Shaping a nanobody against head decoration protein

This site on head decoration protein offers a binder little in the way of large side chains to grip. It is made mostly of loops rich in alanine, proline and threonine, so the chemical problem is how to fit a surface of small nonpolar groups while satisfying the polar backbone that runs between them. Every structure and outcome described here is computed, and none is measured.

The target sequence is: MNVKTETVTATKEILYNDHYVGKPYTVSATGVTANSEGKKIVPAGTILPANDATAEGVLLFDTNVTDGDRTATIVIHGFIKSAALPAAPAAEAKTALKDIQFIG

The starting nanobody is: EVQLVESGGRLVRTGGSLRLSCAASGFISSLYNVGWFRQAPGKEREVVAAITLYDGSTTHASFVKGRFTISRDNAKNTVYLQMNSLKPEDTAVYYCAASKRIAEFPAKFFKYWGQGTQVTVSS

Backbone model:
């Protein structure tokens, strides 16, 4: 029985449309918890570095940091599906992310 | 606001078991991690275990691995710490804490804290 919304890996499922601006961001492996398969995955839609006033952007794709830090893309401008994120954007994070509209 | 309320701390004998509960309320959907920390007299607060809320993955401190298990019940917004094979050195105030950061479990990255619950393990 499947009662949960599924997360799609390796796609741009967090984007409401394809109008976005991304920039490089180094995703830290430090303290990332390994999943049941032994992999350390920072999921697409993670607000980095934190879901608060320090927010710089939203991680575009699942990022595998099992073997160490990885350069990835964070969205800094665009339209993002709130329901596709691993956590709801905090009010302070939305304020910091002025160029992102969270849809839904 | 997020509110965390611990319960279940008490006096138990060496070798005994105890289950701590952390009930979460408020805007909990913005949180990435919940953790259990402990502070013994004269010592600094240290992480015991943590759970990542979006996928349920867990980590446990090496000093409790195999004896303590963190888990959660999404329907009740409650995180548990099952404590088995208790030793006198497990005596401490146990705290539930929550973080808006996806990784890193030092206490300084946890923004929300419960009041603490005392666990005392007698010889």
């Amino acid at each position: 029985m499947n009662v949960k919304t599924e997360t799609v890996t390796a796609t741009k499922e967090i984007l409401y449309n394809d109008h976005y601006v991304g920039k490089p961001y180094t995703v830290s492996a430090t303290g990332v918890t390994a999943n049941s398969e032994g992999k350390k995955i920072v999921p697409a839609g993670t607000i980095l570095p934190a879901n608060d006033a320090t927010a710089e952007g939203v991680l575009l794709f699942d990022t595998n940091v099992t073997d160490g830090d990885r350069t990835a893309t964070i969205v800094i401008h665009g339209f993002i599906k709130s329901a596709a994120l691993p956590a709801a954007p905090a009010a302070e994070a939305k304020t910091a992310l002025k160029d992102i509209q969270f849809i839904g | 606001e997020v509110q965390l309320v611990e319960s279940g701390g008490r006096l138990v004998r060496t070798g005994g078991s105890l289950r701590l509960s952390c009930a979460a309320s408020g805007f909990i959907s913005s949180l990435y991690n919940v953790g259990w920390f402990r502070q013994a007299p004269g010592k600094e607060r240290e992480v015991v275990a943590a759970i990542t809320l979006y996928d349920g993955s867990t980590t446990h401190a090496s000093f409790v691995k195999g004896r303590f298990t963190i888990s959660r019940d999404n329907a009740k917004n409650t995180v548990y710490l099952q404590m088995n094979s208790l030793k006198p050195e497990d005596t401490a105030v146990y705290y539930c804490a929550a973080s808006k950061r996806i990784a890193e479990f030092p206490a300084k990255f946890f923004k929300y804290w419960g009041q603490g619950t005392q666990v005392t393990v007698s010889s």

Residues are numbered sequentially along each chain, without an antibody numbering scheme. The binder's three recognition loops are called CDR1, CDR2 and CDR3. Each trial is made from the best design so far and compared with it.

1. What does I102->K + A103->Q do in CDR3, where the binder's I102 rests against target V42 and T46, and its A103 against target G31 and V32? The variant comes out far behind in the prediction, and the starting design stays. K102 only grazes the target, while Q103 lies against target S28 and T30 and hydrogen-bonds to the S28 backbone. A charged lysine probably suits the nonpolar patch poorly, and glutamine may be too long for its place, but the two effects cannot be separated.

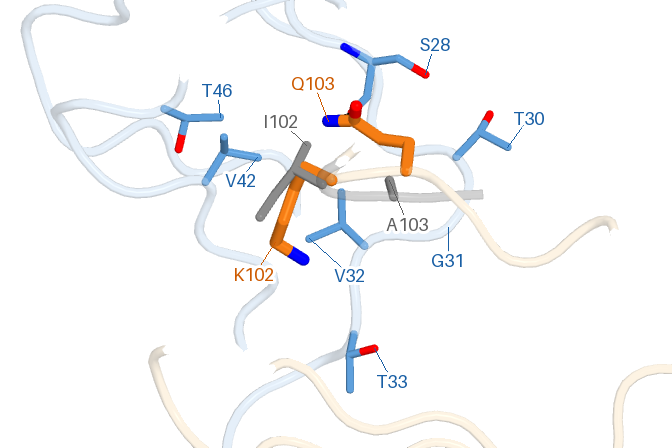
I102->K + A103->Q is shown near target S28, T30, G31, V32, V42 and T46, with old side chains gray, new ones orange and target residues blue. In every panel, a dashed line is a polar contact in that particular model; some don't hold up in repeat predictions, and the text doesn't count them.

2. In CDR2, the binder's Y54 lies against target P43 and P86 and hydrogen-bonds to the backbone of target I41. How does Y54->F fare? It comes out about level, so tyrosine stays. Phenylalanine loses the hydrogen bond but still meets both prolines, which suggests that the ring matters more here than the hydroxyl.

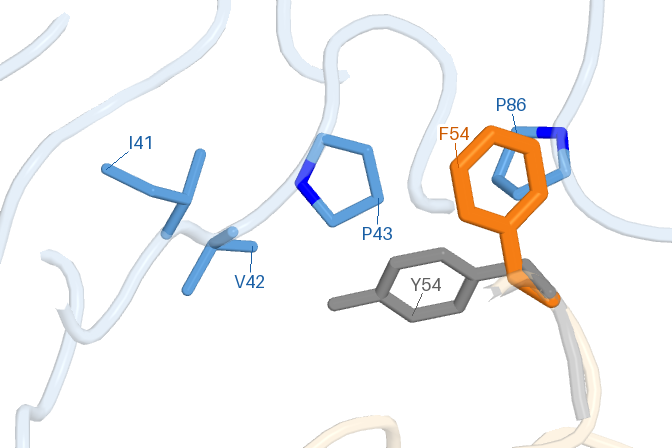
Y54->F is shown with target I41, V42, P43 and P86.

3. The binder's S30, in CDR1, touches target A90 and hydrogen-bonds through its backbone to target N51. What follows from S30->I? This replacement comes out ahead in the prediction and is carried forward. I30 keeps the backbone bond and now covers target A88 as well as A90, although binder I102 slips away from target V42. The larger hydrocarbon side chain probably helps by burying the alanines' methyl groups.

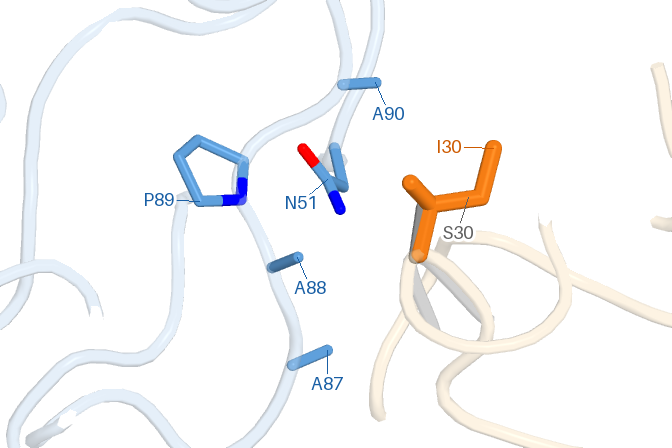
S30->I is shown with target N51, A87, A88, P89 and A90.

4. What happens with E104->P + F105->N in CDR3, where the binder's E104 contacts target T30 and its F105 contacts target G31? The prediction is essentially unchanged, and neither replacement is kept. P104 only brushes G31, N105 lies against it, and binder I102 regains target V42. An aromatic ring at position 105 seems dispensable, at least in this pairing.

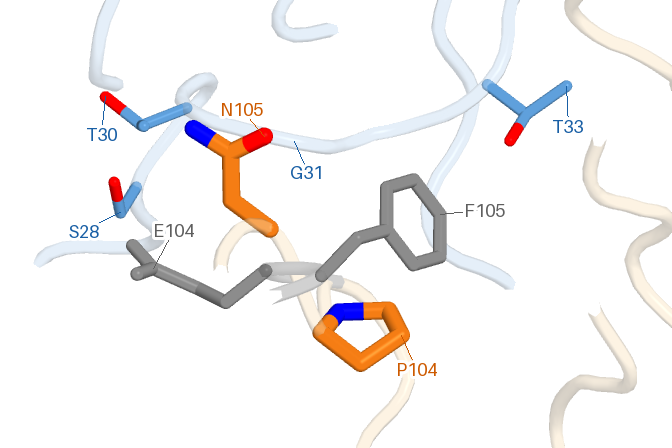
E104->P + F105->N is shown with target S28, T30, G31 and T33.

5. The binder's I30 covers target A88 and A90 and bonds to N51, while its R101, in CDR3, leans on target A50. How does I30->M + R101->W compare? It falls far behind in the prediction and is dropped. The nanobody can no longer be placed reliably on the target, so there are no new contacts to interpret. A bulky tryptophan may not fit beside A50, or flexible methionine may pack less well than isoleucine.

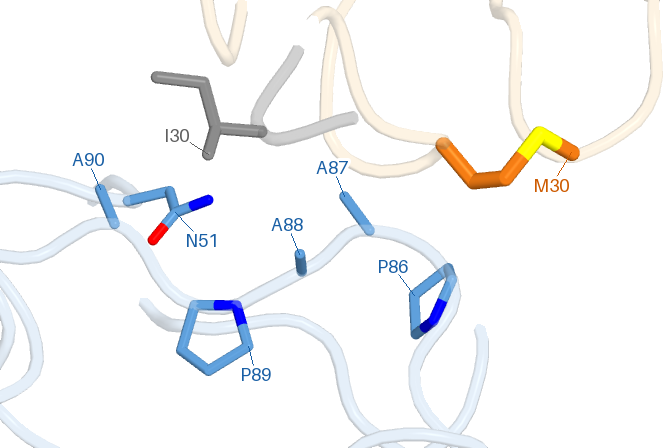
I30->M is shown near target N51, A88, P89 and A90, with the variant overlaid on the earlier design's pose.

6. In CDR1, the backbone of the binder's S29 hydrogen-bonds to the backbone of target A88. What is the effect of S29->F? The variant comes out far behind, with no trustworthy model of the complex, and serine stays. Phenylalanine has the same backbone groups, so its large ring may be crowding the loop or changing the shape that presents them.

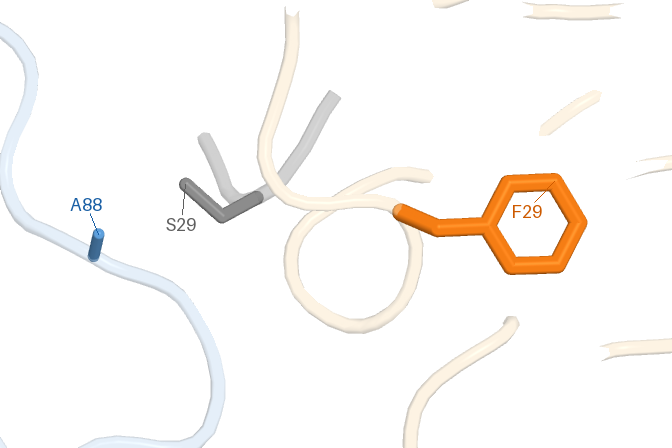
S29->F is shown beside target A88, with the variant overlaid on the earlier design's pose.

7. What about S29->V, which puts valine in place of the same binder serine, backbone-bonded to target A88? The prediction puts it far behind and settles on no dependable binding arrangement, so serine stays again. Valine is much smaller than phenylalanine, which suggests that even modest branching, or the loss of the hydroxyl, disturbs this part of the loop.

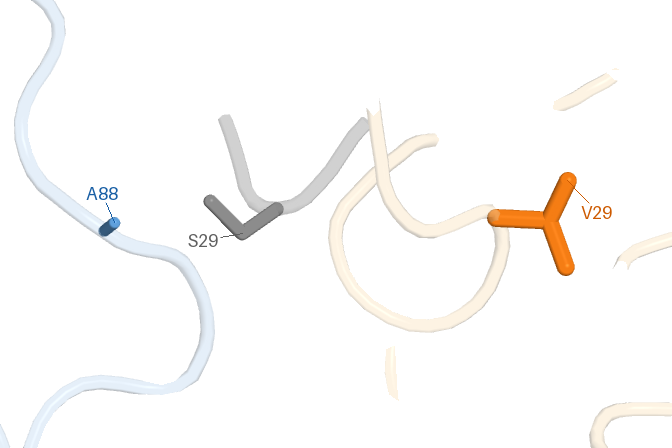
S29->V is shown beside target A88, with the variant superimposed on the earlier design's pose.

8. The binder's S57, in CDR2, sits against target T33. Where does S57->A leave the design? It comes out roughly even with the best design so far and is not adopted. Alanine touches T33 as serine does, so the hydroxyl appears to add little in this arrangement.

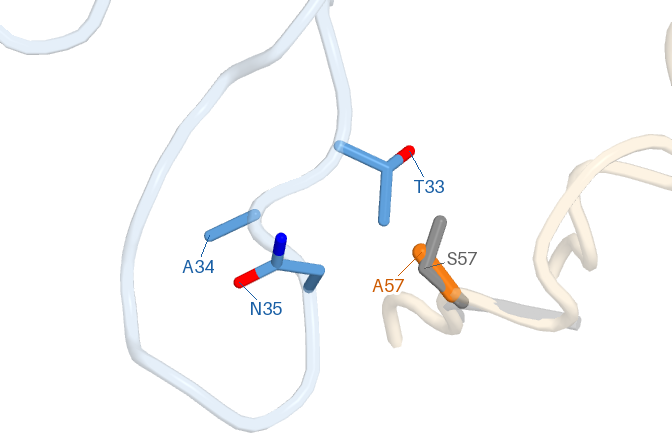
S57->A is shown with target T33, A34 and N35.

9. How does I30->G turn out, given that the binder's I30 meets target A88 and A90 and bonds through its backbone to target N51? Glycine comes out behind in the prediction, and isoleucine is retained. The backbone bond survives and binder I102 regains target V42, but the alanine contacts vanish. Together with trial 3, this points to a real contribution from nonpolar packing at position 30, though glycine may also loosen the loop.

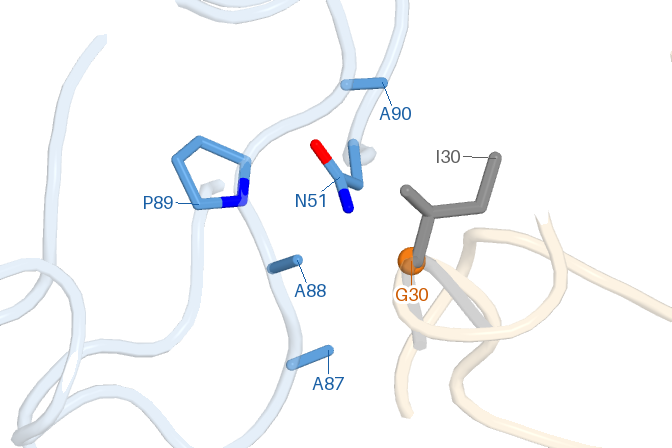
I30->G is shown with target N51, A87, A88, P89 and A90.

10. The binder's T58, in CDR2, makes only glancing contact with target T33. What does T58->D change? The two designs come out about level, and threonine stays. D58 skims target T33 and A34, and binder I102 again reaches target V42. Position 58 probably lies far enough toward the rim for a charge to remain in water.

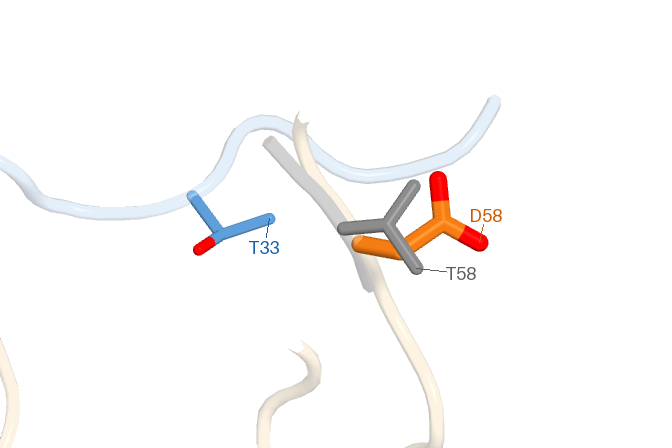
T58->D is shown beside target T33.

11. In CDR1, the binder's Y32 nestles against target T46, N51 and A87 and hydrogen-bonds to the backbone of target I47, while its I102 also touches T46. What comes of Y32->D + I102->M? The pair lands far behind in the prediction and is discarded, with the nanobody's placement left uncertain. Short, charged aspartate is unlikely to reproduce tyrosine's packing and reach, although methionine could share the responsibility.

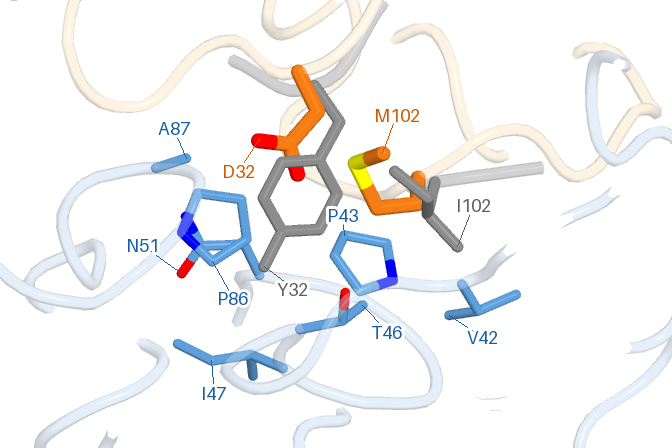
Y32->D + I102->M is shown near target V42, T46, I47, N51 and A87, with the variant overlaid on the earlier design's pose.

12. What is the result of A103->G, where the binder's alanine lies against target G31 and V32? The variant comes out ahead in the prediction and becomes the best design so far. G103 itself hardly meets the target, but the backbone of binder E104 now hydrogen-bonds to that of target T30. In CDR2, binder S57 trades packing against target T33 for a hydrogen bond to it, and binder T59 comes to rest on T33 as well. Removing the methyl group, or freeing the backbone, probably lets the neighboring residues settle against this target loop.

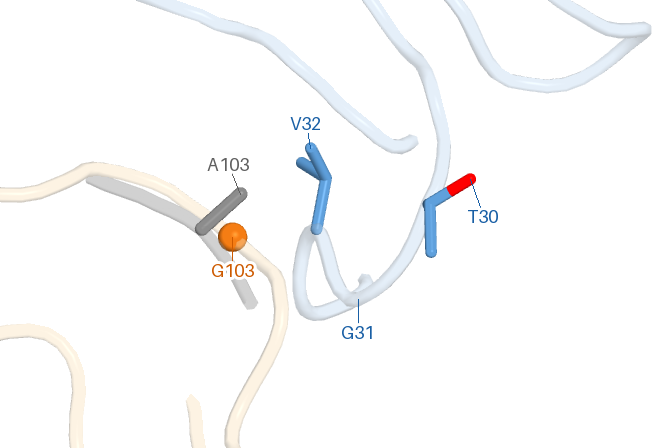
A103->G is shown with target T30, G31 and V32.

13. With G103 in place, how does S29->I fare at the binder serine whose backbone pairs with target A88? It comes out far behind, yielding no reliable bound structure, and is set aside. Phenylalanine, valine and isoleucine are all larger than serine and all lack its hydroxyl, so these trials cannot tell whether size or polarity matters more.

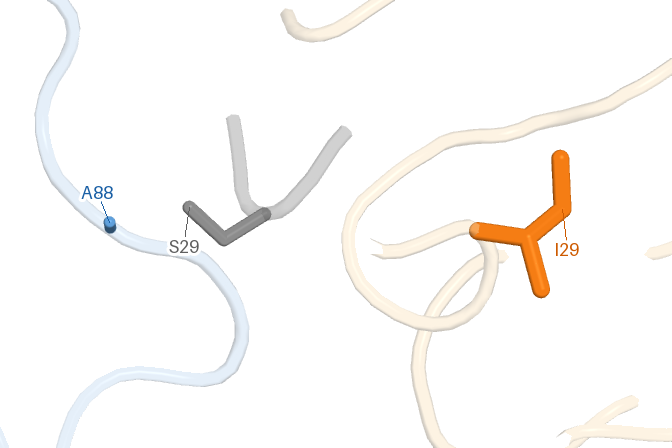
S29->I is shown beside target A88, with the variant superimposed on the earlier design's pose.

14. The binder's I30 contacts target N51, A88 and A90, and its Y54, now without the bond to target I41, rests on target P43 and P86. What does I30->F + Y54->T bring? The prediction places it far behind, so both old residues stay. F30 keeps the contacts of isoleucine and adds target P89, and binder S57 regains packing against target T33, but T54 reaches only P86. Losing the ring that spans the prolines is a plausible cause, though F30 is not tested alone and may also fit poorly.

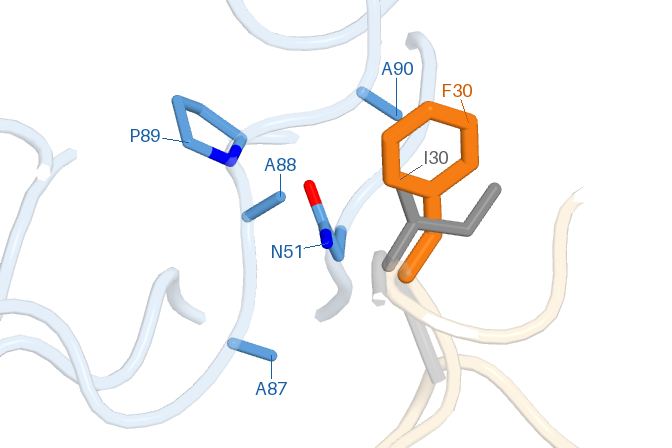
I30->F is shown with target N51, A87, A88, P89 and A90.

15. In CDR3, the binder's K100 lies against target N51, pairs backbones with it and forms a salt bridge to target E92, while its F105 touches target G31 and T33. How does K100->L + F105->L compare? It comes out ahead in the prediction, and both leucines are carried forward. L100 keeps the N51 interactions without the salt bridge, L105 keeps only G31, and binder E104 stops packing against target T30. Since contacts are only lost, they do not explain the gain. Leucine may be easier to bury than lysine, but neither replacement can be credited alone.

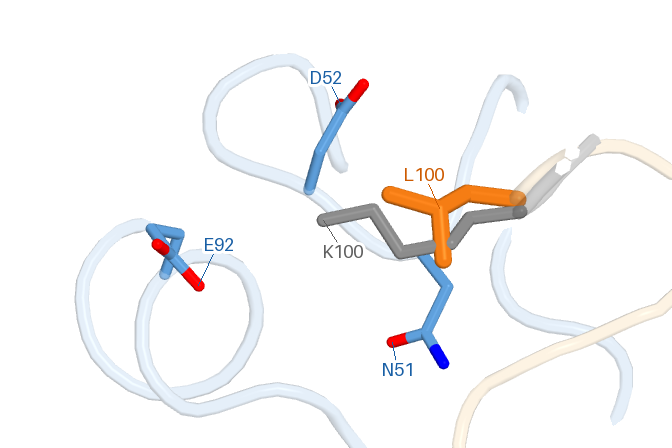
K100->L is shown with target N51, D52 and E92.

16. The binder's L100 rests against target N51 and shares a backbone hydrogen bond with it. What does the switch to its isomer, L100->I, do? Isoleucine comes out behind in the prediction, so leucine stays. I100 keeps the N51 interactions and also touches target D52, so added contact is no guarantee of improvement. Branching next to the backbone may strain the loop or press a nonpolar group toward the charged aspartate.

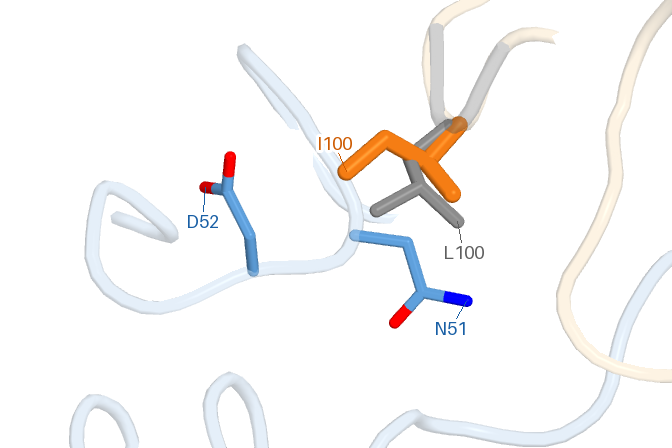
L100->I is shown with target N51 and D52.

The best design overall is that of trial 15, which carries S30->I + K100->L + A103->G + F105->L. It comes out far ahead of the starting nanobody in the prediction, and its interface is modelled with confidence.

Its sequence is: EVQLVESGGRLVRTGGSLRLSCAASGFISILYNVGWFRQAPGKEREVVAAITLYDGSTTHASFVKGRFTISRDNAKNTVYLQMNSLKPEDTAVYYCAASLRIGELPAKFFKYWGQGTQVTVSS

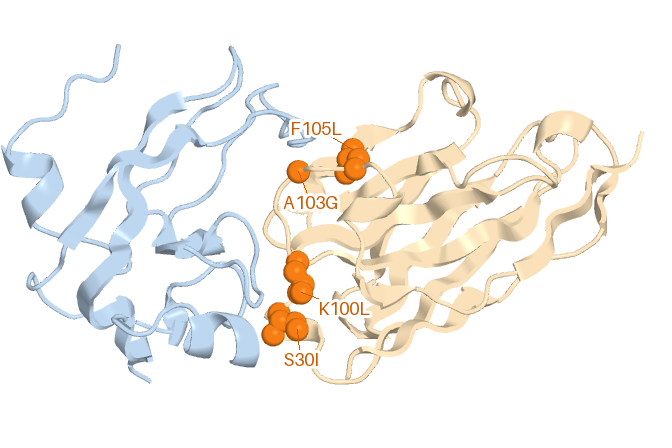
The whole final complex is shown with the target pale blue, the binder pale orange and the side chains that differ from the start as orange spheres.

Against this target, the predictions favor a binder that pairs its backbone with the target's loops and places nonpolar side chains of suitable shape nearby. Binder S29, L100 and E104 bond backbone to backbone with target A88, N51 and T30, respectively. Among the residues tried, serine is favored at binder position 29, isoleucine at 30 to cover target A88 and A90, and glycine at 103, apparently to let neighboring residues engage target T30 and T33. Leucine is preferred to isoleucine at 100, and the leucines at 100 and 105 are favored as a pair, with no need for the salt bridge to target E92.

The predictions also favor keeping an aromatic ring at binder position 54 across target P43 and P86, tyrosine at 32 against target T46, I47, N51 and A87, and isoleucine at 102 on target V42 and T46, although the cost of losing these is seen only in paired replacements. Binder positions 57, 58, 104 and 105 look more tolerant in the designs where they are varied. The clearest thing to avoid is a larger hydrophobic side chain at 29, followed by glycine at 30 and isoleucine at 100. Charges at 32 or 102, tryptophan at 101 and glutamine at 103 also call for caution, since each belongs to a pair that comes out far behind in the prediction.